# Reading a nanobody's interface with a CYTH domain-containing protein

The nanobody covers a patch of a CYTH domain-containing protein where a helix lies beside several strands and loops. Acidic side chains sit on and just before the helix, while the neighbouring surface mixes aromatic rings with charges of both signs.

Target sequence: MAGQNEVELKLYVRDLDAVRQRLESAGAVLVSPRTYERNVRYDDKSRSLSRRGDVLRLREDSRWRLTYKAGKGAVRGSDAVSRYEAEVEVSDFDTMHDILGRLGLSPYMVYEKYRTTYQLDGVEVVLDEMPYGNFVEIEGEAEAIQQVRLRLGLGEATAYRGGYTDLFERVRRKLKLKFTDLTFANFEQIDVPQSAFD

Starting nanobody: EVQLLESGGGEVQPGGSLRLSCAASGFTFSRRSMSWYRQAPGKQREWVSEIWFLDWTSYAESVKGRFTISRDNAKNTLYLQMSSLRAEDTAVYYCAKRVNHGDNPFARHWGQGTLVTVKP

Predicted starting complex, target first:
């Protein structure tokens, strides 16, 4: 996918199955079934990308993908956040890792999720099962996002502006967790209250 | 043809140490990531550790500080040095390599496994 800016809304939910049922009842098209993702974030030794708010990530799901996301920029006169994103499929995990290593970039953090993707009313709706909780993301035109949010019964759901790794840092701080990978194994015996994301 | 042959398992007391080896053939060993997984009785196989090209390493939280993954590229051999062993480390340990083609990033070539038993 060539680089582009995106508008998205991230909502905390307790029951993804209820949202899935509403999507299906609304005639949403299943774009991708529930798919496990393993994501590895890369940075240099000084964490230069992270300090700028940038993301460089190698994802394993049904294929390997390299993603770059630029740090967020403010949109004048709006609550919207503008962020450049570019993504490309790669054919070989070890070769991509080699290329990044020779550029001074190394893995520093792993995160997992299960993602199910739908299309409804011109927006993309994803159901994310994260090790620490469940979320719905809606991506598209701002007005269409709000209409779909209401159609799915999510008008009262709490919206979070941060990415999953930003939310992980909040959870780590609040619950005093020492591990640095956002994995299902690390959270297996940890109950995460919604207040941990605040 | 990819072949992975683990050895070095056995019985050990709590707090003891073992070194597992995995002899690899059928691919360019020095240019591939290698992993250890383990499967305890009645449980799903779980990831333990990975060593990537250029010796980047990662570990499951449950083994950090106790296990060390390493490799000898001249001998095409992967190692797992286990120390401060606990009863919960009892499992069959598997050497693994990514299948680096196709549309399933999680496909692995597996060894036959070597049993580690930590006695109470």
């Amino acid at each position: 996918m060539a680089g582009q800016n995106e508008v998205e809304l991230k909502l905390y939910v307790r029951d993804l199955d209820a949202v899935r049922q509403r999507l299906e009842s609304a005639g949403a098209v299943l774009v991708s079934p529930r798919t496990y993702e393993r994501n590895v974030r890369y940075d240099d030794k000084s964490r230069s990308l992270s300090r700028r708010g940038d993301v460089l990530r190698l994802r394993e799901d049904s294929r390997w993908r390299l993603t770059y996301k630029a740090g967020k920029g403010a949109v004048r006169g709006s609550d919207a956040v503008s962020r450049y994103e570019a993504e490309v499929e790669v054919s070989d995990f070890d070769t991509m890792h080699d290329i990044l290593g020779r550029l001074g970039l190394s893995p520093y953090m792993v995160y997992e999720k299960y993602r199910t993707t739908y299309q409804l009313d011109g927006v993309e709706v994803v159901l994310d099962e994260m090790p620490y909780g469940n979320f719905v993301e809606i991506e598209g035109e701002a007005e269409a996002i709000q209409q779909v949010r209401l159609r799915l019964g999510l008008g009262e759901a709490t919206a979070y502006r941060g990415g999953y790794t930003d939310l992980f840092e909040r959870v780590r701080r609040k619950l005093k967790l020492k591990f640095t990978d956002l994995t299902f194994a690390n959270f297996e015996q940890i109950d995460v209250p919604q207040s941990a994301f605040d | 043809e990819v072949q992975l042959l683990e050895s070095g398992g056995g019985e050990v007391q709590p707090g003891g140490s073992l070194r597992l080896s995995c002899a690899a053939s059928g691919f360019t060993f020095s240019r591939r990531s290698m992993s250890w997984y383990r499967q305890a009785p009645g449980k799903q196989r779980e990831w333990v550790s990975e060593i990537w090209f250029l010796d980047w390493t990662s570990y499951a939280e449950s083994v950090k500080g106790r296990f060390t993954i390493s490799r000898d590229n001249a001998k095409n051999t992967l190692y797992l040095q286990m120390s401060s062993l606990r009863a919960e480390d009892t499992a069959v340990y598997y050497c693994a390599k990514r299948v680096n083609h196709g549309d399933n990033p999680f496909a692995r070539h597996w060894g036959q496994g070597t049993l580690v038993t930590v006695k109470p």

All structures here are computed, and every statement about binding is a prediction drawn from the modelled interface, not a measurement.

At the start, the binder's CDR1 faces target Asp92, Asp94 and Asp98. CDR2 lies against the helix and nearby strands, and CDR3 spreads over the target stretch from Glu60 to Trp64. Each step mutates the working design, meaning the best variant so far, and is judged against it.

## CDR3 and the target's Glu60 to Trp64 stretch

Step 1, G102A, leaves predicted affinity about the same. Binder Gly102 only grazes target Trp64. Alanine also brushes target Arg63, but its methyl group makes no substantial contact. The starting sequence remains the working design.

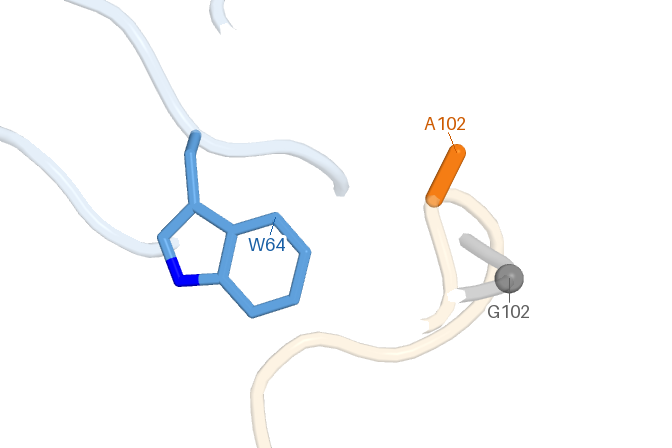
G102A beside target Trp64, with the old residue gray, the new one orange and the target blue. In every panel, a dashed line is a polar contact in that particular model; the text counts only contacts that most of the models share.

Step 2 makes H101D+G102P, and predicted affinity is far higher. Binder position 101 skims target Trp64 before and after, whereas the new Pro102 rests against target Trp64 and Ser91. Binder Asp103 gains a salt bridge to target Arg63, although binder Asn100 and Pro105 give up some packing. Proline may both fill space and stiffen the loop, but neither mutation is tested alone. Both enter the working design.

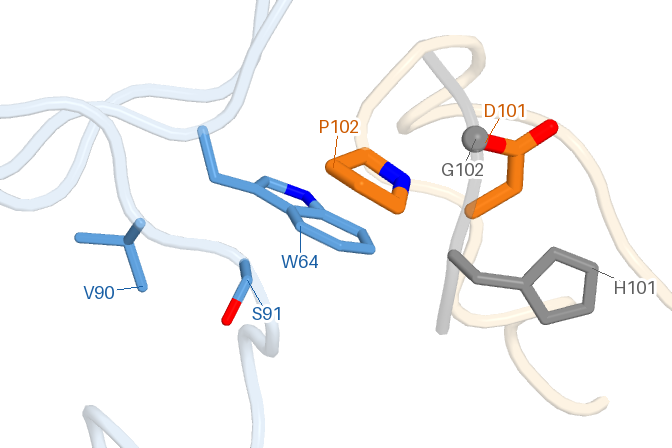
H101D+G102P near target Trp64, Val90 and Ser91, with the old binder laid onto the new pose.

With R108K in step 3, predicted affinity is lower. Binder Arg108 just reaches target Glu60, while lysine finds no lasting partner. Binder Pro105 regains target Asp61, but framework Glu61 loses target Phe179. Since the charge is unchanged, arginine's reach or shape may matter, and it stays.

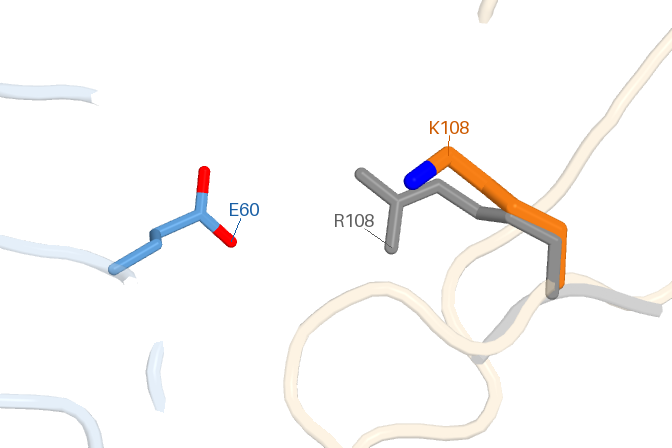
R108K and target Glu60.

Step 4, N100D+P105N, gives far lower predicted affinity. Binder Pro105 had nestled against target Ser62, Arg63 and Trp64, with binder Asn100 at the edge of target Trp64, Asp92 and Asp94. The variant cannot be placed reliably, so its contacts are unknown. An acid near two aspartates could be repelled, and losing proline could loosen the loop. Neither mutation is kept.

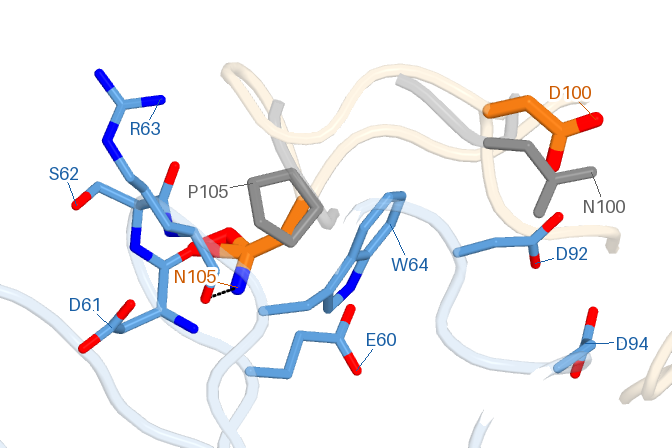
N100D+P105N with target Glu60 through Trp64, Asp92 and Asp94.

## The helix and its flanking strands

In step 5, R31T+D101W, predicted affinity is again much lower. The pair removes the CDR1 arginine that bridged to target Asp98 and puts a bulky ring where binder Asp101 lightly met target Trp64. No dependable binding arrangement emerges. Lost charge pairing, crowding in CDR3 or both could be responsible, and the pair is dropped.

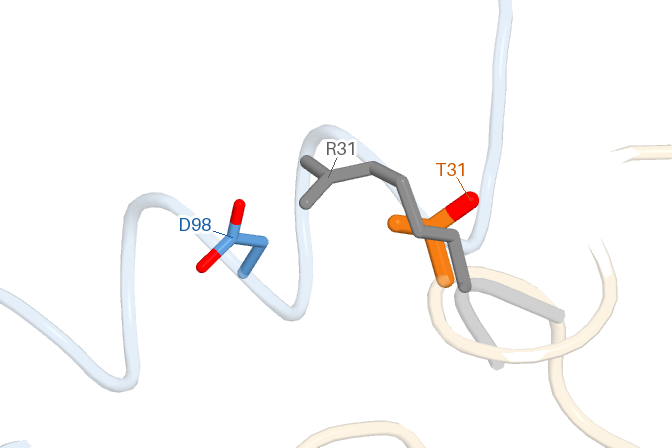
R31T beside target Asp98.

Step 6 combines S33G+F106M, with essentially no change in predicted affinity. Binder Gly33 keeps the backbone hydrogen bond to target Asp94 but lacks serine's side-chain bond. Binder Phe106 had covered target Tyr36, Arg38, Glu60 and Asp61, of which methionine retains Tyr36 and Glu60. Meanwhile CDR2 contacts shift and binder Arg98 gains a salt bridge to target Asp94, perhaps offsetting the losses. The working design stands.

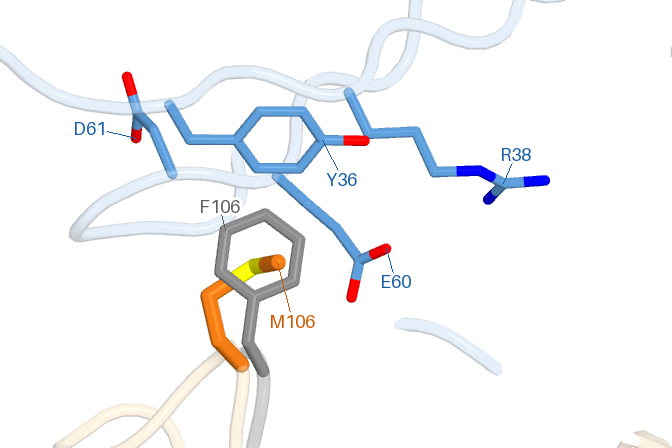
F106M among target Tyr36, Arg38, Glu60 and Asp61.

S33D+N100V, step 7, sends predicted affinity far lower. Binder Ser33 had made two hydrogen bonds to target Asp94, so aspartate there would set acid against acid. Valine also removes a polar group from binder position 100, near the same target residue. Repulsion is plausible, but the mutations come together and the modelled complex is uncertain. Both are discarded.

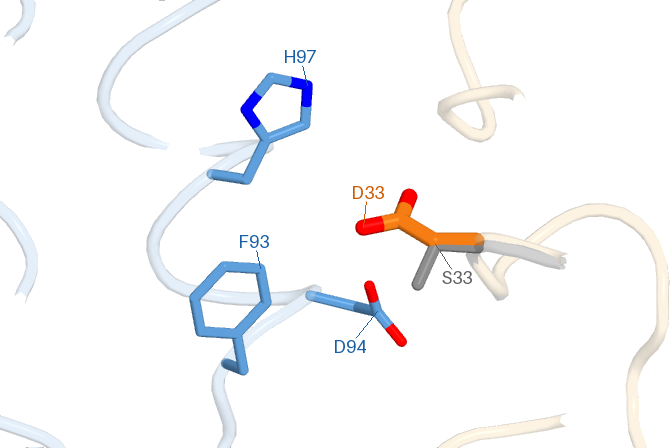
S33D laid onto the earlier pose, near target Phe93, Asp94 and His97.

Step 8 tests W52N alone, and predicted affinity is far lower. In CDR2, Trp52 spans target Val40, Phe93, His97 and Pro107, linking helix and strands. With asparagine, the binder has no convincing placement. A small polar amide probably cannot cover this largely hydrophobic surface, so tryptophan remains.

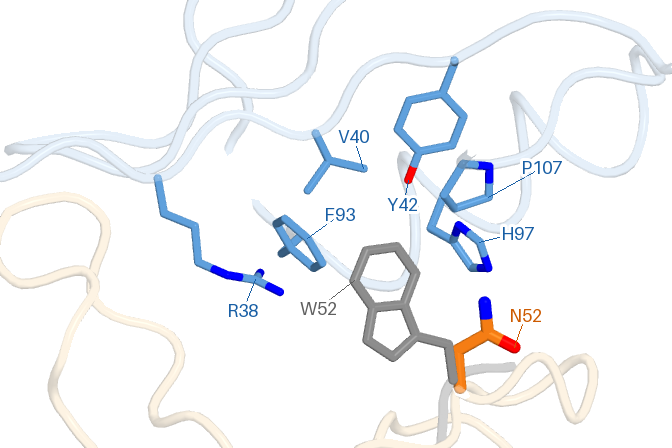
W52N laid onto the earlier pose, with target residues including Val40, Phe93, His97 and Pro107.

For R32W in step 9, predicted affinity is also much lower. Binder Arg32 forms salt bridges with both target Asp92 and Asp94. Tryptophan offers bulk without charge, and the variant's position on the target is unresolved. This suggests that the acidic pair needs a positive partner, and Arg32 is retained.

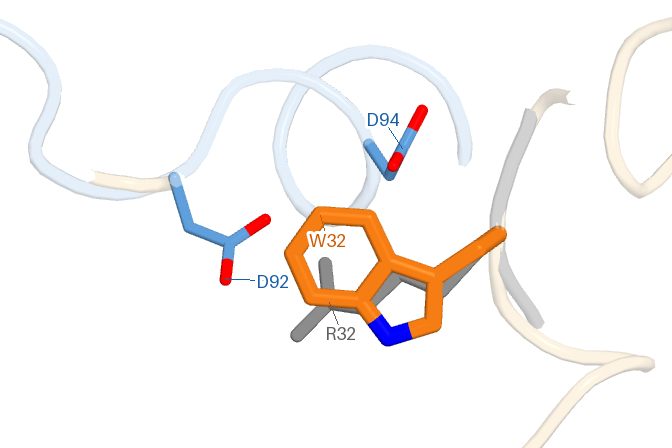
R32W laid onto the earlier pose, beside target Asp92 and Asp94.

## Along CDR2

Step 10 introduces S58N, and predicted affinity is higher. Binder Ser58 has no consistent target contact, whereas asparagine hydrogen-bonds to Asp181 in a target loop. The longer side chain appears to bring a hydrogen-bond donor within reach of the carboxylate. Asn58 joins the working design.

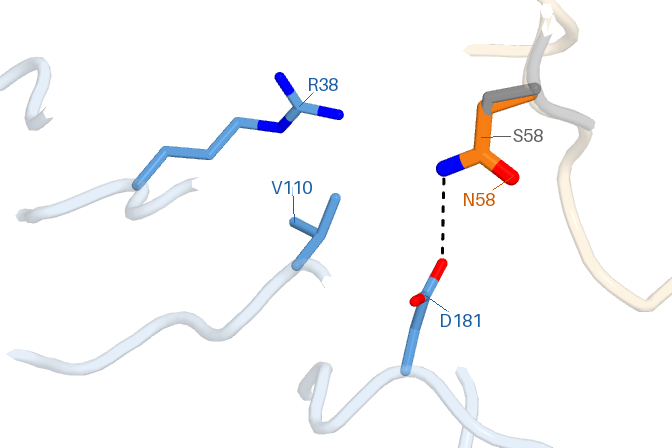
S58N with target Arg38, Val110 and Asp181.

After F53P in step 11, predicted affinity is higher again. Binder Phe53 leaned on target Asp98. Proline instead sits against target Asp94 and His97, preserving the backbone hydrogen bond to His97. Binder Leu54 now reaches target Arg102, and binder Arg98 pairs with target Asp94 while escaping the like charge of target Arg38. Binder Arg31 loses its bridge to target Asp98. The compact ring may let the loops settle better on the helix, and it is carried forward.

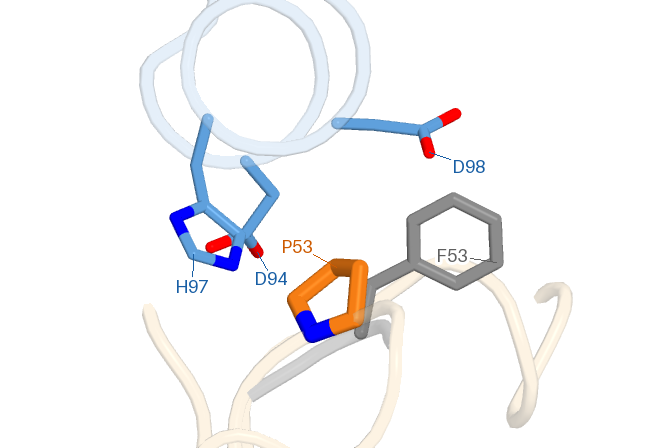
F53P against target Asp94, His97 and Asp98.

## CDR3 contacts and the neighbouring loops

Step 12, D103G, leaves predicted affinity roughly level. Binder Asp103 had a salt bridge to target Arg63, while glycine merely brushes target Ser62. Packing returns between binder Asn100 and target Asp92, and between binder Pro105 and target Asp61. The bridge may be worth little, or these contacts may compensate. Asp103 stays.

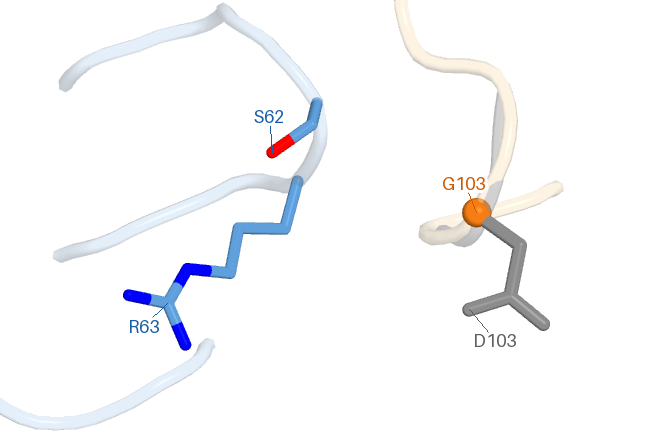
D103G beside target Ser62 and Arg63.

Step 13 pairs S33T+R108P, and predicted affinity is far lower. Threonine preserves both hydrogen bonds to target Asp94, while proline loses arginine's faint contact with target Glu60. Despite some gains elsewhere, CDR3 loses contacts with target Ser91, Arg63 and Ser62, and binder Arg98 again approaches target Arg38. Proline may distort the loop's base, though threonine's extra methyl could contribute. The pair is set aside.

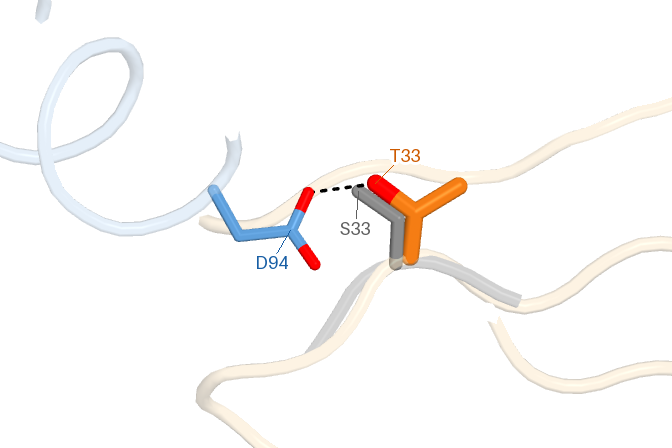
S33T beside target Asp94.

F106D in step 14 yields lower predicted affinity. The binder's aromatic ring had lain across target Tyr36, Arg38, Glu60 and Asp61, but aspartate only skirts Glu60, another acid. Binder Arg108 gains a salt bridge to that glutamate and binder Pro105 rests against it, apparently too little to replace the ring. Phe106 is kept.

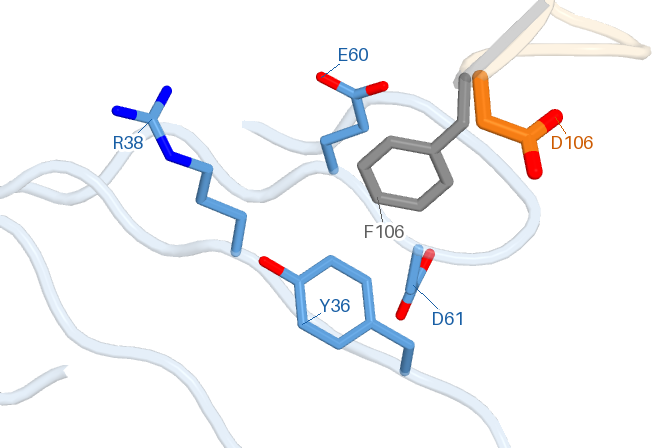
F106D among target Tyr36, Arg38, Glu60 and Asp61.

In step 15, N58D+P102L, predicted affinity comes out far lower. At binder position 58, the hydrogen bond to target Asp181 becomes a close meeting of negative charges. Leucine retains proline's contacts with target Trp64 and Ser91, but lacks its backbone constraint. Repulsion is the more visible explanation, though a looser CDR3 may share the cost. Neither mutation goes forward.

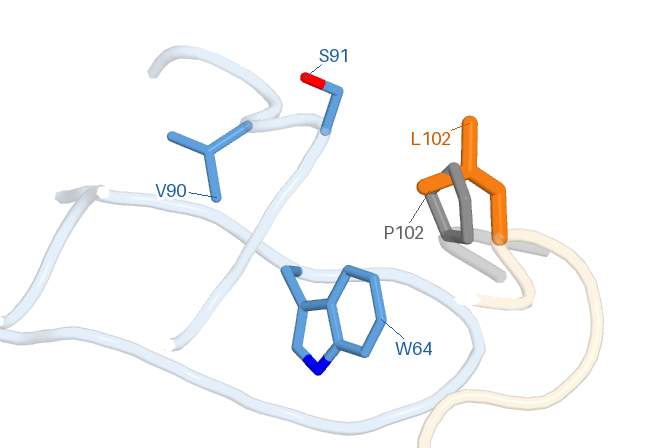
P102L near target Trp64, Val90 and Ser91.

Step 16 makes R32Y+R98T, with much lower predicted affinity. Binder Arg32 had paired with target Asp92 and Asp94, while binder Arg98 paired with target Glu60 and Asp94 and lay against target Phe93. No trustworthy complex is modelled. Removing two positive charges probably leaves this acidic surface poorly matched, so both arginines remain.

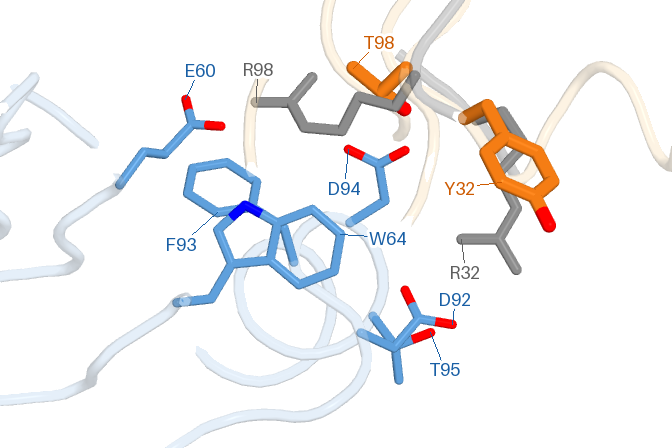
R32Y+R98T laid onto the earlier pose, with target residues including Glu60, Asp92, Phe93 and Asp94.

With W52Y+P105E in step 17, predicted affinity is far lower. Tyrosine keeps most of tryptophan's packing and hydrogen-bonds to target Arg38, but loses target Val40. Glutamate trades proline's contacts with target Ser62, Arg63 and Trp64 for the acidic Glu60 and Asp61. Binder Pro102 also loses target Ser91, and binder Asp103 loses its salt bridge. Either reduced coverage or a displaced CDR3 could be costly, and the working design is unchanged.

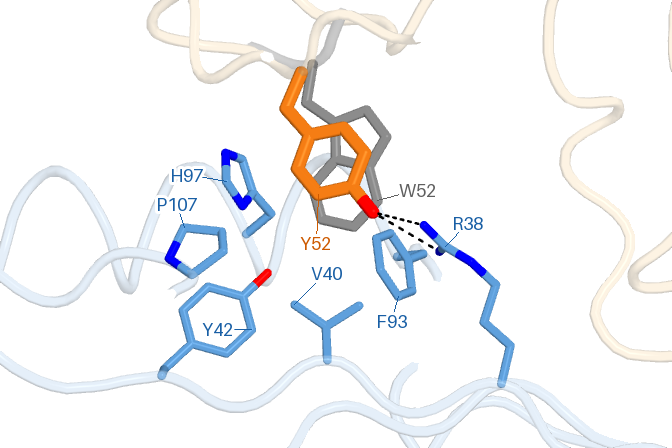
W52Y with target residues including Arg38, Val40, Phe93, His97 and Pro107.

Step 18, D103Q, makes no appreciable difference to predicted affinity. Glutamine gives up the salt bridge to target Arg63 and only grazes target Ser62. As glycine is tolerated here too, the bridge seems dispensable. The working design keeps Asp103.

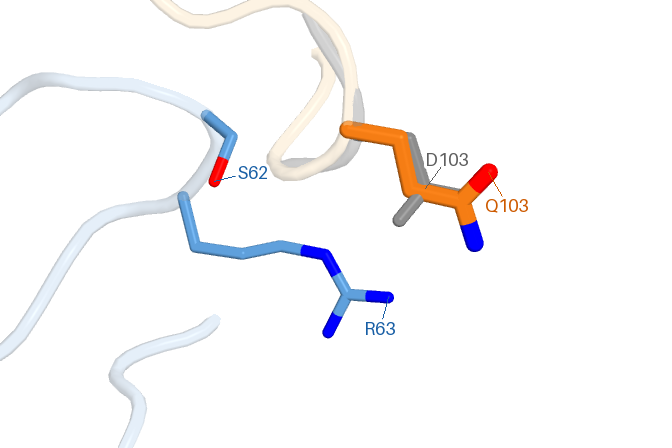
D103Q beside target Ser62 and Arg63.

## The whole interface

The best design overall is the one from step 11, carrying F53P+S58N+H101D+G102P. Its predicted affinity is far higher than that of the start, and its interface is modelled with confidence.

Final nanobody: EVQLLESGGGEVQPGGSLRLSCAASGFTFSRRSMSWYRQAPGKQREWVSEIWPLDWTNYAESVKGRFTISRDNAKNTLYLQMSSLRAEDTAVYYCAKRVNDPDNPFARHWGQGTLVTVKP

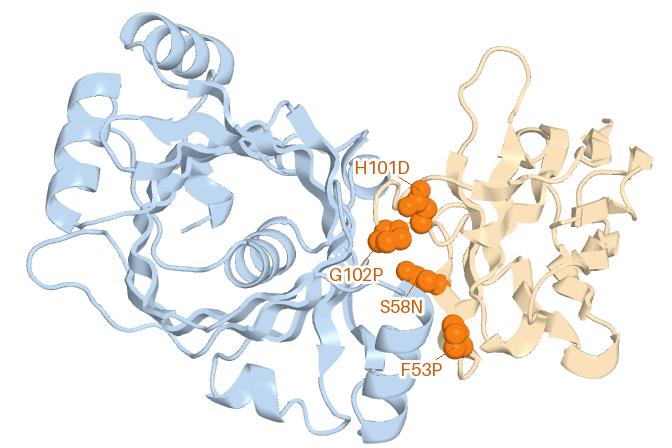
The final complex, with the target pale blue, the binder pale orange and side chains that differ from the start as orange spheres.

The predictions favor positive charge facing target Asp92, Asp94 and Glu60, supplied by binder Arg32 and Arg98, with the clearer evidence for Arg32. In CDR2, they favor a broad aromatic ring at 52, a compact proline at 53 and a neutral hydrogen-bond donor at 58 that reaches target Asp181. In CDR3, they favor Asp101 together with Pro102 beside target Trp64, and a large hydrophobic side chain at 106. Binder position 103 appears tolerant.

The predictions argue against small polar replacements for binder Trp52 or Phe106, and against replacing binder Arg108. Paired mutations suggest, less firmly, keeping binder Pro105 and a small residue at 33, and avoiding acids at binder positions 33, 58 and 100, each of which lies near a target aspartate.